# Mutating a minibinder against a phage gp6-like head-tail connector protein

Target, phage gp6-like head-tail connector protein: MTDADILVILKVDLQLSTTALDDYLSALIASAKEYIATEGIVLSTSTGDAMLVEMYAAYLYRQRREKVVAMPRMLRWALNNRLFEQKVGD

Starting binder: MSIAERIRELAERIKREAEEVKSQSEVLASFLDHMAKMLASFERSYEDVAKRYGISPEEQEEYMEEALEFLERFLESVREAVRRARQ

Here is the predicted structure of the unmutated complex.
């Protein structure tokens, strides 16, 4: 999946139909990739990795809109599991 | 309804929605299909996952409930997007 694909899914997740936020959302997608990389995950173009990027970007969007937003436990679990899978595959 | 039954039911709902949306968006259908696979994998490995991350059964159940709520909201967002596209 491409970044354009992730943007489409992210807009569905956030229930956004406008293009007015596309540049901002693309910046969040880029930030999400950096945060995931900081955890040691080497992202691929797979649908599974695109899902991680989308979930993280949605978290960043919601975090910036609300004062107290903890990372969803599902996202934390998915990141930990993905890193575990990568280490086993090494 | 048990958490395991809720997980299986939601995975089946996500699979059905993926098939329905496929003609409109292969990207969204692929994403939904992967979500269903992840959820089924999570249900199958529940005990091993809790042990791997040092999570008590009670904490794991809370985590699974949070994950179900997240996926249900996402699924509803998809259904709304499909409805708008058909109008």
């Amino acid at each position: 999946m491409t970044d354009a694909d992730i943007l489409v899914i992210l807009k569905v997740d956030l229930q956004l139909s406008t293009t007015a936020l596309d540049d901002y959302l693309s910046a969040l997608i880029a930030s999400a990739k950096e945060y995931i990389a900081t955890e040691g995950i080497v992202l691929s173009t797979s649908t599974g990795d695109a899902m991680l990027v989308e979930m993280y970007a949605a978290y960043l969007y919601r975090q910036r809109r609300e004062k107290v937003v903890a990372m969803p436990r599902m996202l934390r679990w998915a990141l930990n599991n993905r890193l575990f899978e990568q280490k086993v595959g090494d | 309804m048990s958490i395991a039954e809720r997980i299986r039911e939601l995975a089946e709902r996500i699979k059905r929605e993926a098939e329905e949306v496929k003609s409109q968006s292969e990207v969204l259908a692929s994403f939904l299909d992967h979500m269903a696979k992840m959820l089924a994998s999570f249900e199958r490995s529940y005990e091993d996952v809790a042990k791997r991350y040092g999570i008590s059964p009670e904490e794991q159940e809370e985590y699974m409930e949070e994950a179900l709520e997240f996926l249900e909201r996402f699924l509803e967002s998809v259904r709304e997007a499909v409805r708008r596209a058909r109008q």

All structures and binding effects here are computed predictions, not measurements.

## Trial 1

Q: The template, meaning the best design so far, is initially the starting binder. Its Glu66 forms a salt bridge with target Arg73, and its Phe70 packs against target Met55 and Met74. True or false: p.Glu66Leu with p.Phe70Leu would boost predicted affinity.

A: False; predicted affinity goes down. Neither leucine holds a steady contact, and binder Glu62 also loses its salt bridge to target Arg73. Either mutation could be responsible.

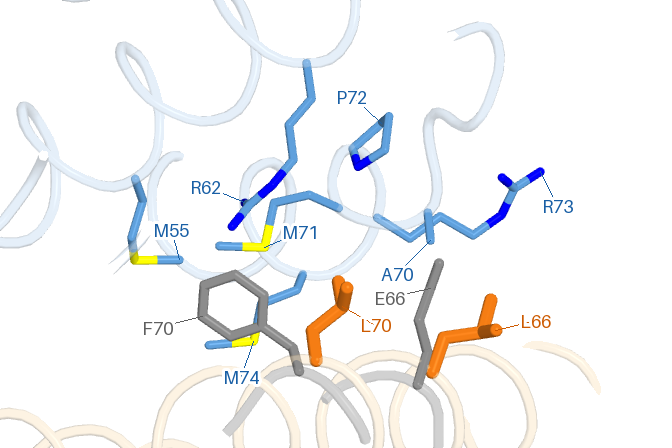
p.Glu66Leu and p.Phe70Leu near target Met55, Arg73 and Met74, with old side chains gray, new ones orange and target residues blue. In every panel, a dashed line is a polar contact in that particular model; the discussion ignores those that don't recur across predictions.

## Trial 2

Q: Binder Glu66 pairs with target Arg73, and binder Ala81 rests on target Val12. Should I prioritize p.Glu66Asp with p.Ala81Ser?

A: No particular reason; predicted binding is about unchanged. The shorter acid keeps the salt bridge. Ser81 gains a hydrogen bond to target Gln15 while the side chain of binder Ser77 loses one, perhaps an even trade.

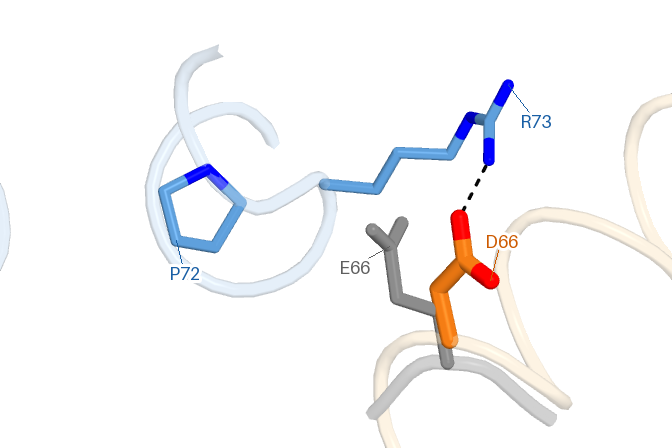
p.Glu66Asp beside target Pro72 and Arg73.

## Trial 3

Q: Binder His34 lies against target Thr47, Gly48 and Met51, and binder Tyr63 against target Arg73 and Trp77. What happens to affinity with p.His34Tyr and p.Tyr63Ile?

A: Predicted affinity rises, and this becomes the template. Both positions keep their partners, while binder Leu28 now reaches target Ile9 and Val12. The helices may seat better, though neither mutation can be credited alone.

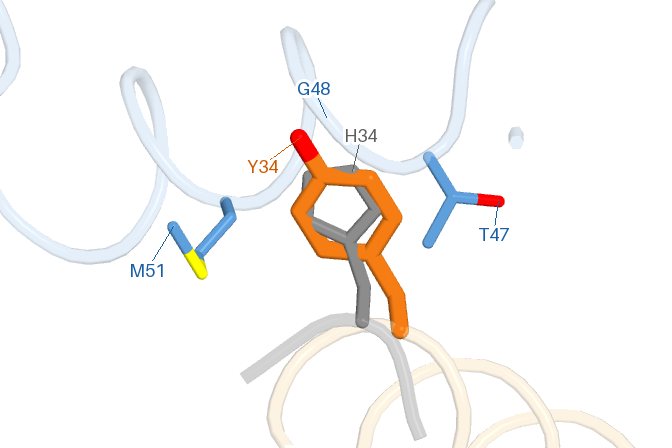
p.His34Tyr with target Thr47, Gly48 and Met51.

## Trial 4

Q: Binder Arg52 packs on target Phe84, while binder Glu66 binds both the side chain and backbone of target Arg73. True or false: p.Arg52Glu with p.Glu66Trp would boost predicted affinity.

A: False; predicted affinity drops sharply. Glu52 has no lasting contact. Trp66 leans on target Pro72 and Arg73 without the polar bonds, so losses at both sites probably add up.

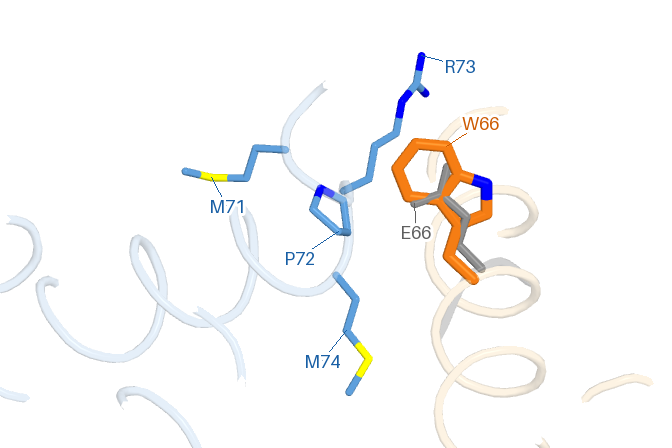
p.Glu66Trp near target Pro72, Arg73 and Met74.

## Trial 5

Q: Binder Glu66 bonds to target Arg73, and binder Val78 grazes target Val12. Should I prioritize p.Glu66Ser with p.Val78Lys?

A: No particular reason; modelled binding stays about level. Ser66 hydrogen-bonds to the backbone of target Met74, and Lys78 remains peripheral. A small polar residue can apparently replace the salt bridge.

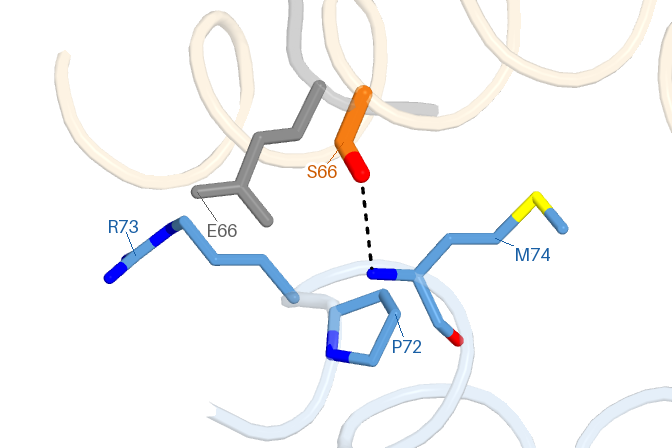
p.Glu66Ser with target Pro72, Arg73 and Met74.

## Trial 6

Q: Binder Ser45 has no steady contact, and binder Glu62 forms a salt bridge with target Arg73. What happens to affinity with p.Ser45Ala and p.Glu62Gln?

A: Predicted affinity holds roughly steady. Ala45 stays clear of the target and Gln62 only brushes Arg73, suggesting that this salt bridge contributes little.

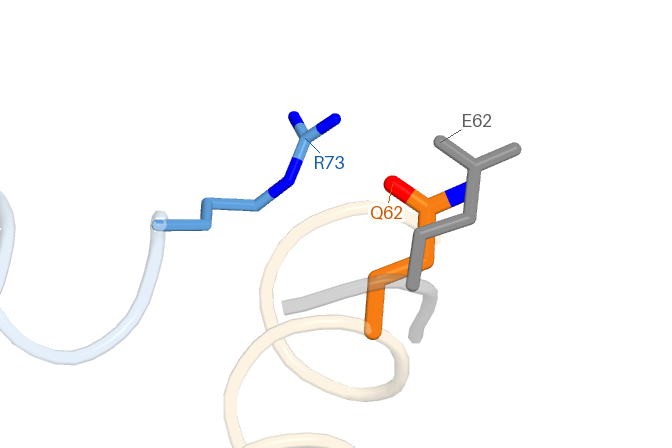
p.Glu62Gln beside target Arg73.

## Trial 7

Q: Binder Glu62 pairs with target Arg73, and binder Phe74 packs on target Ile9 and Asp13. True or false: p.Glu62His with p.Phe74Arg would boost predicted affinity.

A: False; predicted affinity goes down. His62 hardly reaches Arg73. Arg74 forms salt bridges with target Asp13 and Glu54, but both it and binder Leu28 lose contact with Ile9. Since Gln62 was tolerated, lost hydrophobic packing is the likelier cause.

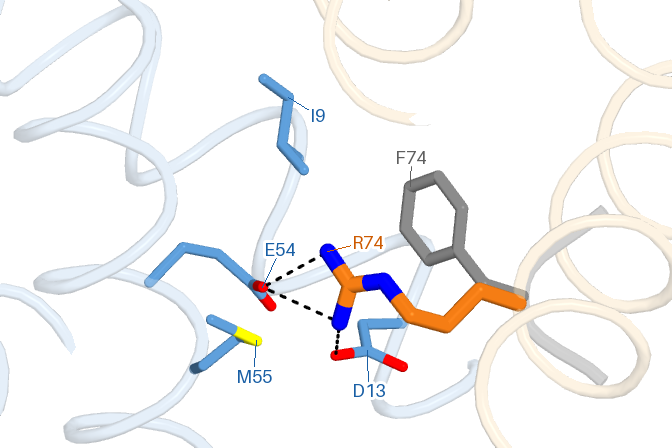
p.Phe74Arg among target Ile9, Asp13, Glu54 and Met55.

## Trial 8

Q: Binder Ser45 lacks a steady partner, and binder Tyr53 only skims target Asn80. Should I prioritize p.Ser45His with p.Tyr53Phe?

A: No particular reason; expected binding is much the same. His45 finds no partner. Phe53 packs on target Asn81 and Phe84 with no evident benefit.

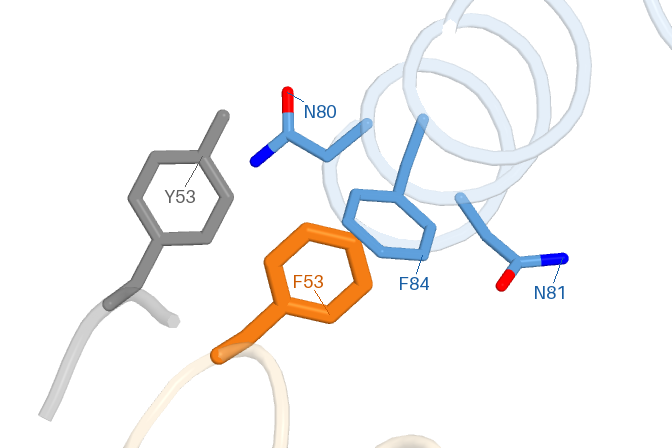
p.Tyr53Phe with target Asn80, Asn81 and Phe84.

## Trial 9

Q: Binder Val27 packs on target Asp5 and Ile9, and binder Phe74 on target Ile9 and Asp13. What happens to affinity with p.Val27Ile and p.Phe74His?

A: Predicted affinity falls steeply, and the binder can no longer be placed reliably, so new contacts are unknown. A more polar ring at 74 may weaken packing around Ile9, or Ile27 may crowd it.

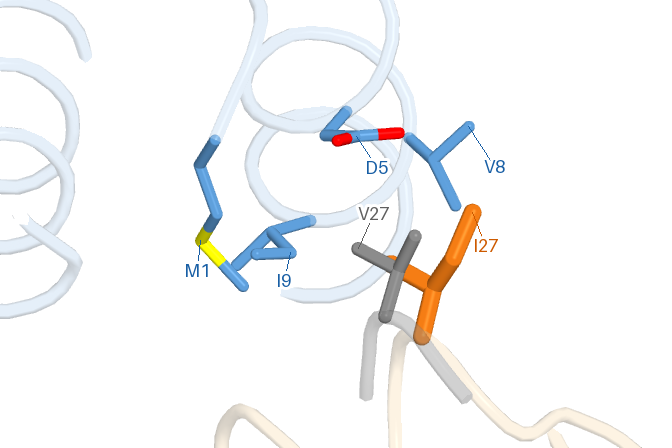
p.Val27Ile near target Met1, Asp5, Val8 and Ile9.

## Trial 10

Q: Binder Ser45 makes no steady contact, and binder Val78 grazes target Val12. True or false: p.Ser45Tyr with p.Val78Tyr would boost predicted affinity.

A: False; predicted affinity goes down. Tyr45 merely brushes target Asn81, Phe84 and Glu85, and Tyr78 still only grazes Val12. The contacts do not explain the decline.

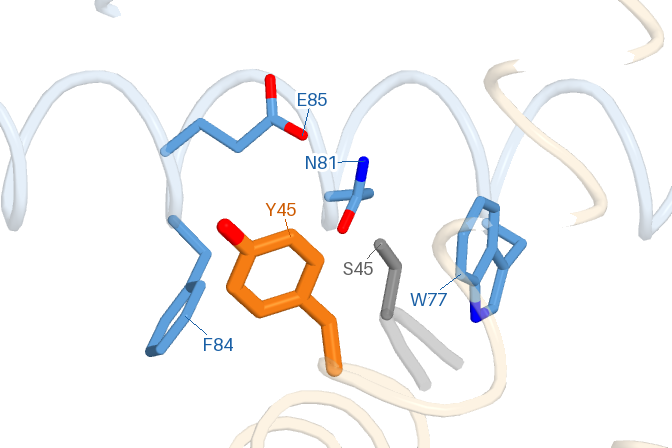
p.Ser45Tyr near target Trp77, Asn81, Phe84 and Glu85.

## Trial 11

Q: Binder Ser41 has no steady partner, and binder Tyr53 skims target Asn80. Should I prioritize p.Ser41Asp with p.Tyr53Gln?

A: Yes; predicted binding rises, and this becomes the template. Gln53 packs on target Trp77 and Asn80, hydrogen-bonding to Asn80 and the Trp77 backbone. Its flexible amide plausibly suits these polar groups better than a ring does. Asp41 makes no steady contact but could help indirectly.

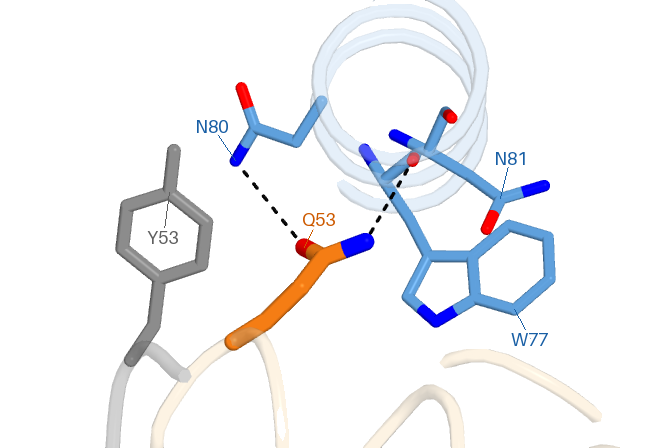
p.Tyr53Gln with target Trp77, Asn80 and Asn81.

## Trial 12

Q: Binder Glu59 brushes target Arg73, while binder Glu66 bonds to it. What happens to affinity with p.Glu59Ser and p.Glu66Arg?

A: Predicted affinity falls sharply. Neither new residue holds a contact, the binder shifts, and its Ile63 leaves target Trp77. Removing two acids and adding a positive charge probably repels target Arg73.

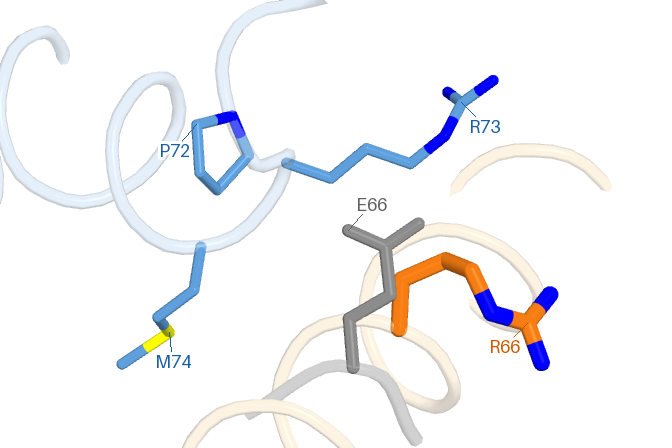
p.Glu66Arg near target Pro72, Arg73 and Met74.

## Trial 13

Q: Binder Phe31 packs on target Met1, Ile9 and Met51, while binder Leu71 has no steady contact. True or false: p.Phe31Tyr with p.Leu71Phe would boost predicted affinity.

A: True; predicted affinity goes up, giving a new template. Tyr31 keeps the ring's packing and adds a hydrogen bond to target Glu54. Phe71 lightly touches target Met74. Either addition may help.

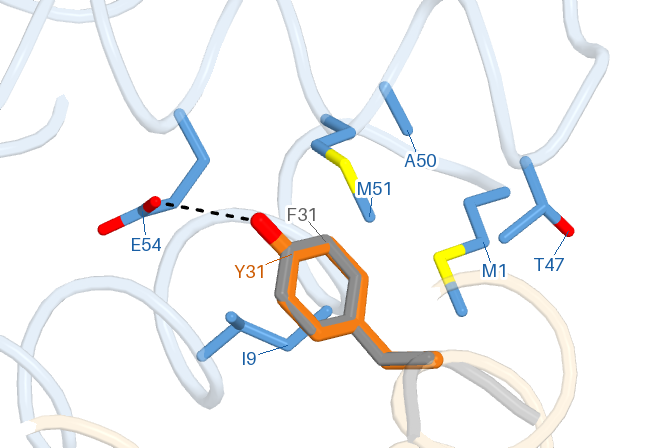
p.Phe31Tyr among target Met1, Ile9, Met51 and Glu54.

## Trial 14

Q: Binder Glu62 pairs with target Arg73, and binder Val78 grazes target Val12. Should I prioritize p.Glu62Tyr with p.Val78Arg?

A: No; predicted binding falls. Both new residues make only glancing contact, and binder Glu66 also loses its salt bridge to Arg73. Each bridge was dispensable earlier, but losing both may matter.

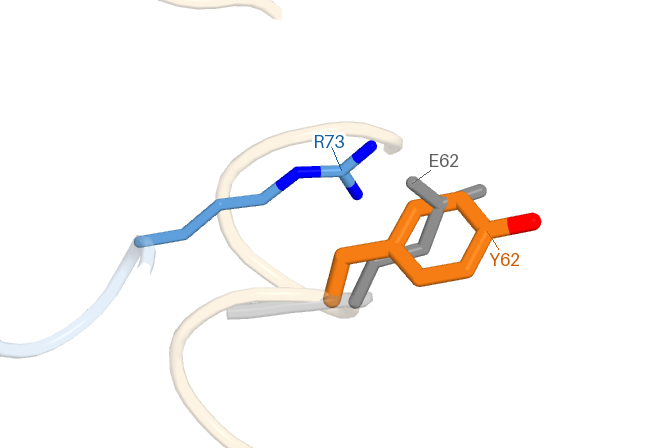
p.Glu62Tyr beside target Arg73.

## Trial 15

Q: Binder Tyr31 packs on target Met1, Ile9 and Met51 and bonds to Glu54. Binder Arg52 touches target Phe84 and hydrogen-bonds to Asn81. What happens to affinity with p.Tyr31Glu and p.Arg52Val?

A: Predicted affinity falls. Glu31 loses Met1 and the Glu54 bond, while Val52 keeps only Phe84. An acid probably suits this hydrophobic patch poorly, especially near Glu54.

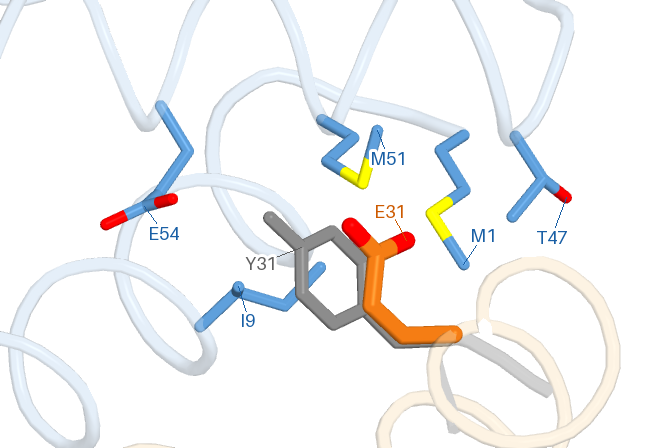
p.Tyr31Glu among target Met1, Ile9, Met51 and Glu54.

## Trial 16

Q: Binder Ser30 brushes target Met1 and Thr47, and binder Phe70 packs on target Met55 and Met74. True or false: p.Ser30Lys with p.Phe70Ile would boost predicted affinity.

A: True; predicted affinity goes up, and this becomes the template. Lys30 packs on Met1, and Ile70 keeps only Met74. Binder Ile63 now reaches Met74 too, and binder Glu66 trades its salt bridge for contact with target Pro72 and a bond to the Met74 backbone. The smaller side chain may let this helix settle closer, though Lys30 could also contribute.

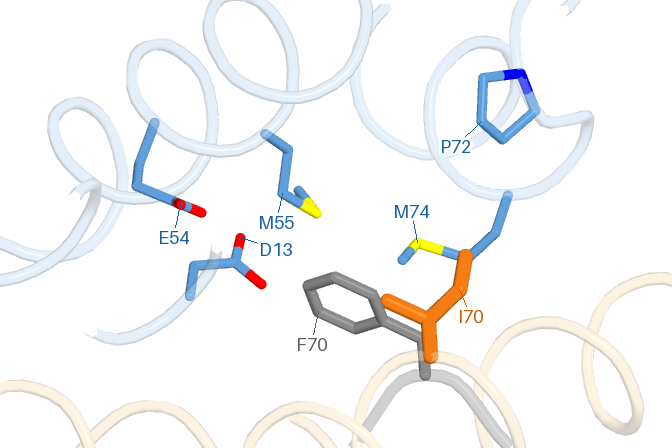
p.Phe70Ile near target Met55, Pro72 and Met74.

## Trial 17

Q: Binder Ala4, in the first helix, has no steady contact, and binder Val49 packs on target Trp77. Should I prioritize p.Ala4Pro with p.Val49Ser?

A: No particular reason; computed binding is about unchanged. Pro4 stays off the target, and helix starts often tolerate proline. Ser49 only grazes Trp77, which other binder residues may cover adequately.

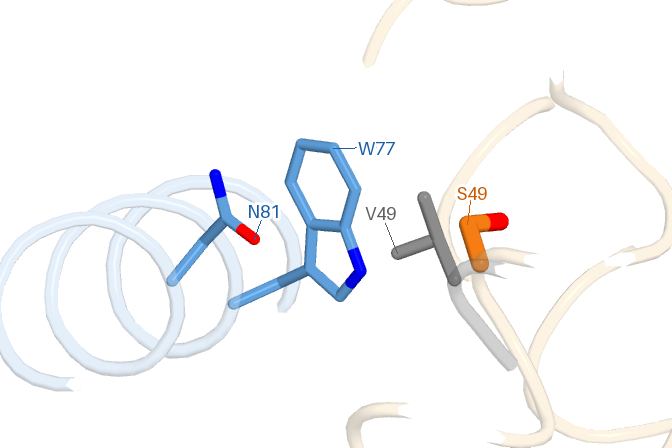
p.Val49Ser with target Trp77 and Asn81.

## Trial 18

Q: Binder Lys30 rests on target Met1, and binder Arg52 on target Phe84. What happens to affinity with p.Lys30His and p.Arg52Met?

A: Predicted affinity holds roughly steady. Both contacts survive, so neither seems to need a positive charge. His30 gains a hydrogen bond to target Thr47, while binder Tyr31 loses its bond to target Glu54.

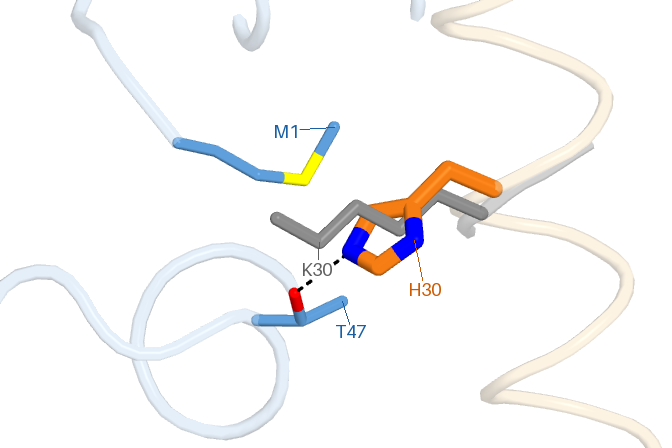
p.Lys30His with target Met1 and Thr47.

## Trial 19

Q: Binder Tyr31 packs on target Met1, Ile9 and Met51 and bonds to Glu54. Binder Tyr34 covers target Thr47, Gly48 and Met51. True or false: p.Tyr31Ile with p.Tyr34Trp would boost predicted affinity.

A: False; predicted affinity goes down. Both keep their packing partners, but the Glu54 bond disappears and binder Met38 leaves target Met51. The new shapes may fit less well around that methionine.

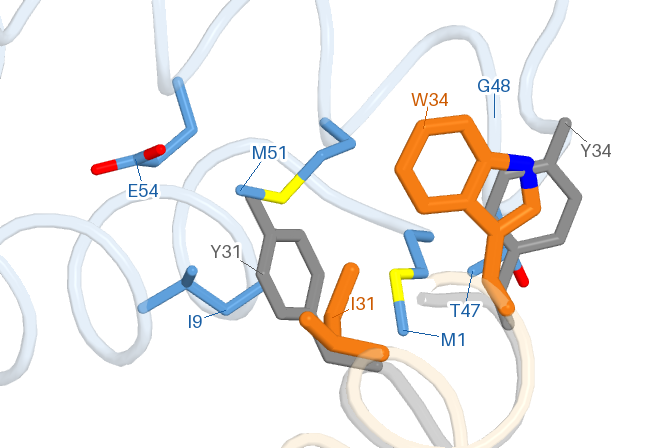
p.Tyr31Ile and p.Tyr34Trp around target Ile9, Thr47, Met51 and Glu54.

## The best design

The template from trial 16 is best overall, predicted to bind far better than the start, with a confidently modelled interface. It carries p.Ser30Lys, p.Phe31Tyr, p.His34Tyr, p.Ser41Asp, p.Tyr53Gln, p.Tyr63Ile, p.Phe70Ile and p.Leu71Phe.

Final binder: MSIAERIRELAERIKREAEEVKSQSEVLAKYLDYMAKMLADFERSYEDVAKRQGISPEEQEEIMEEALEIFERFLESVREAVRRARQ

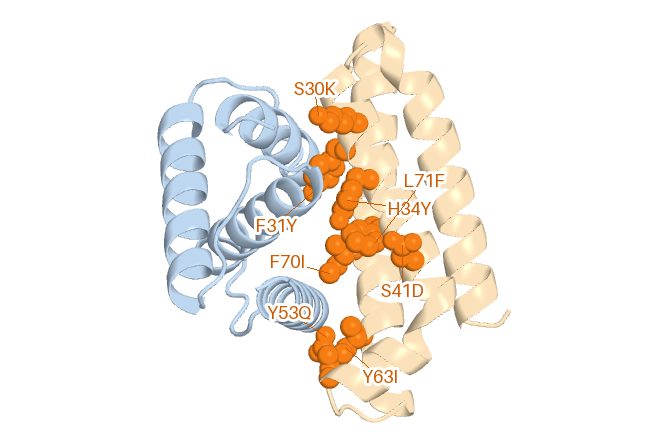
The final complex, with the target pale blue, the binder pale orange and side chains that differ from the start as orange spheres.

## What this target wants

The binder's second and third helices carry the interface. Because mutations came in pairs, single-position preferences are inferences.

Around target Ile9 and Met51, the predictions favor hydrophobic packing from binder Val27, Leu28 and Phe74, with tyrosines at 31 and 34. Around target Met74 and Trp77, they favor isoleucines at binder 63 and 70, supported by Phe42 and Phe71, and a hydrogen-bonding glutamine at 53. Binder position 66 suits an acid or a small polar residue facing target Arg73 and the adjacent backbone. Position 52 accepts long side chains, arginine or methionine, against target Phe84.

The predictions disfavor leucine, tryptophan or arginine at binder position 66, arginine or histidine at 74, and losing the ring at 31. Extra salt bridges or added bulk at the edges do not reliably improve predicted binding.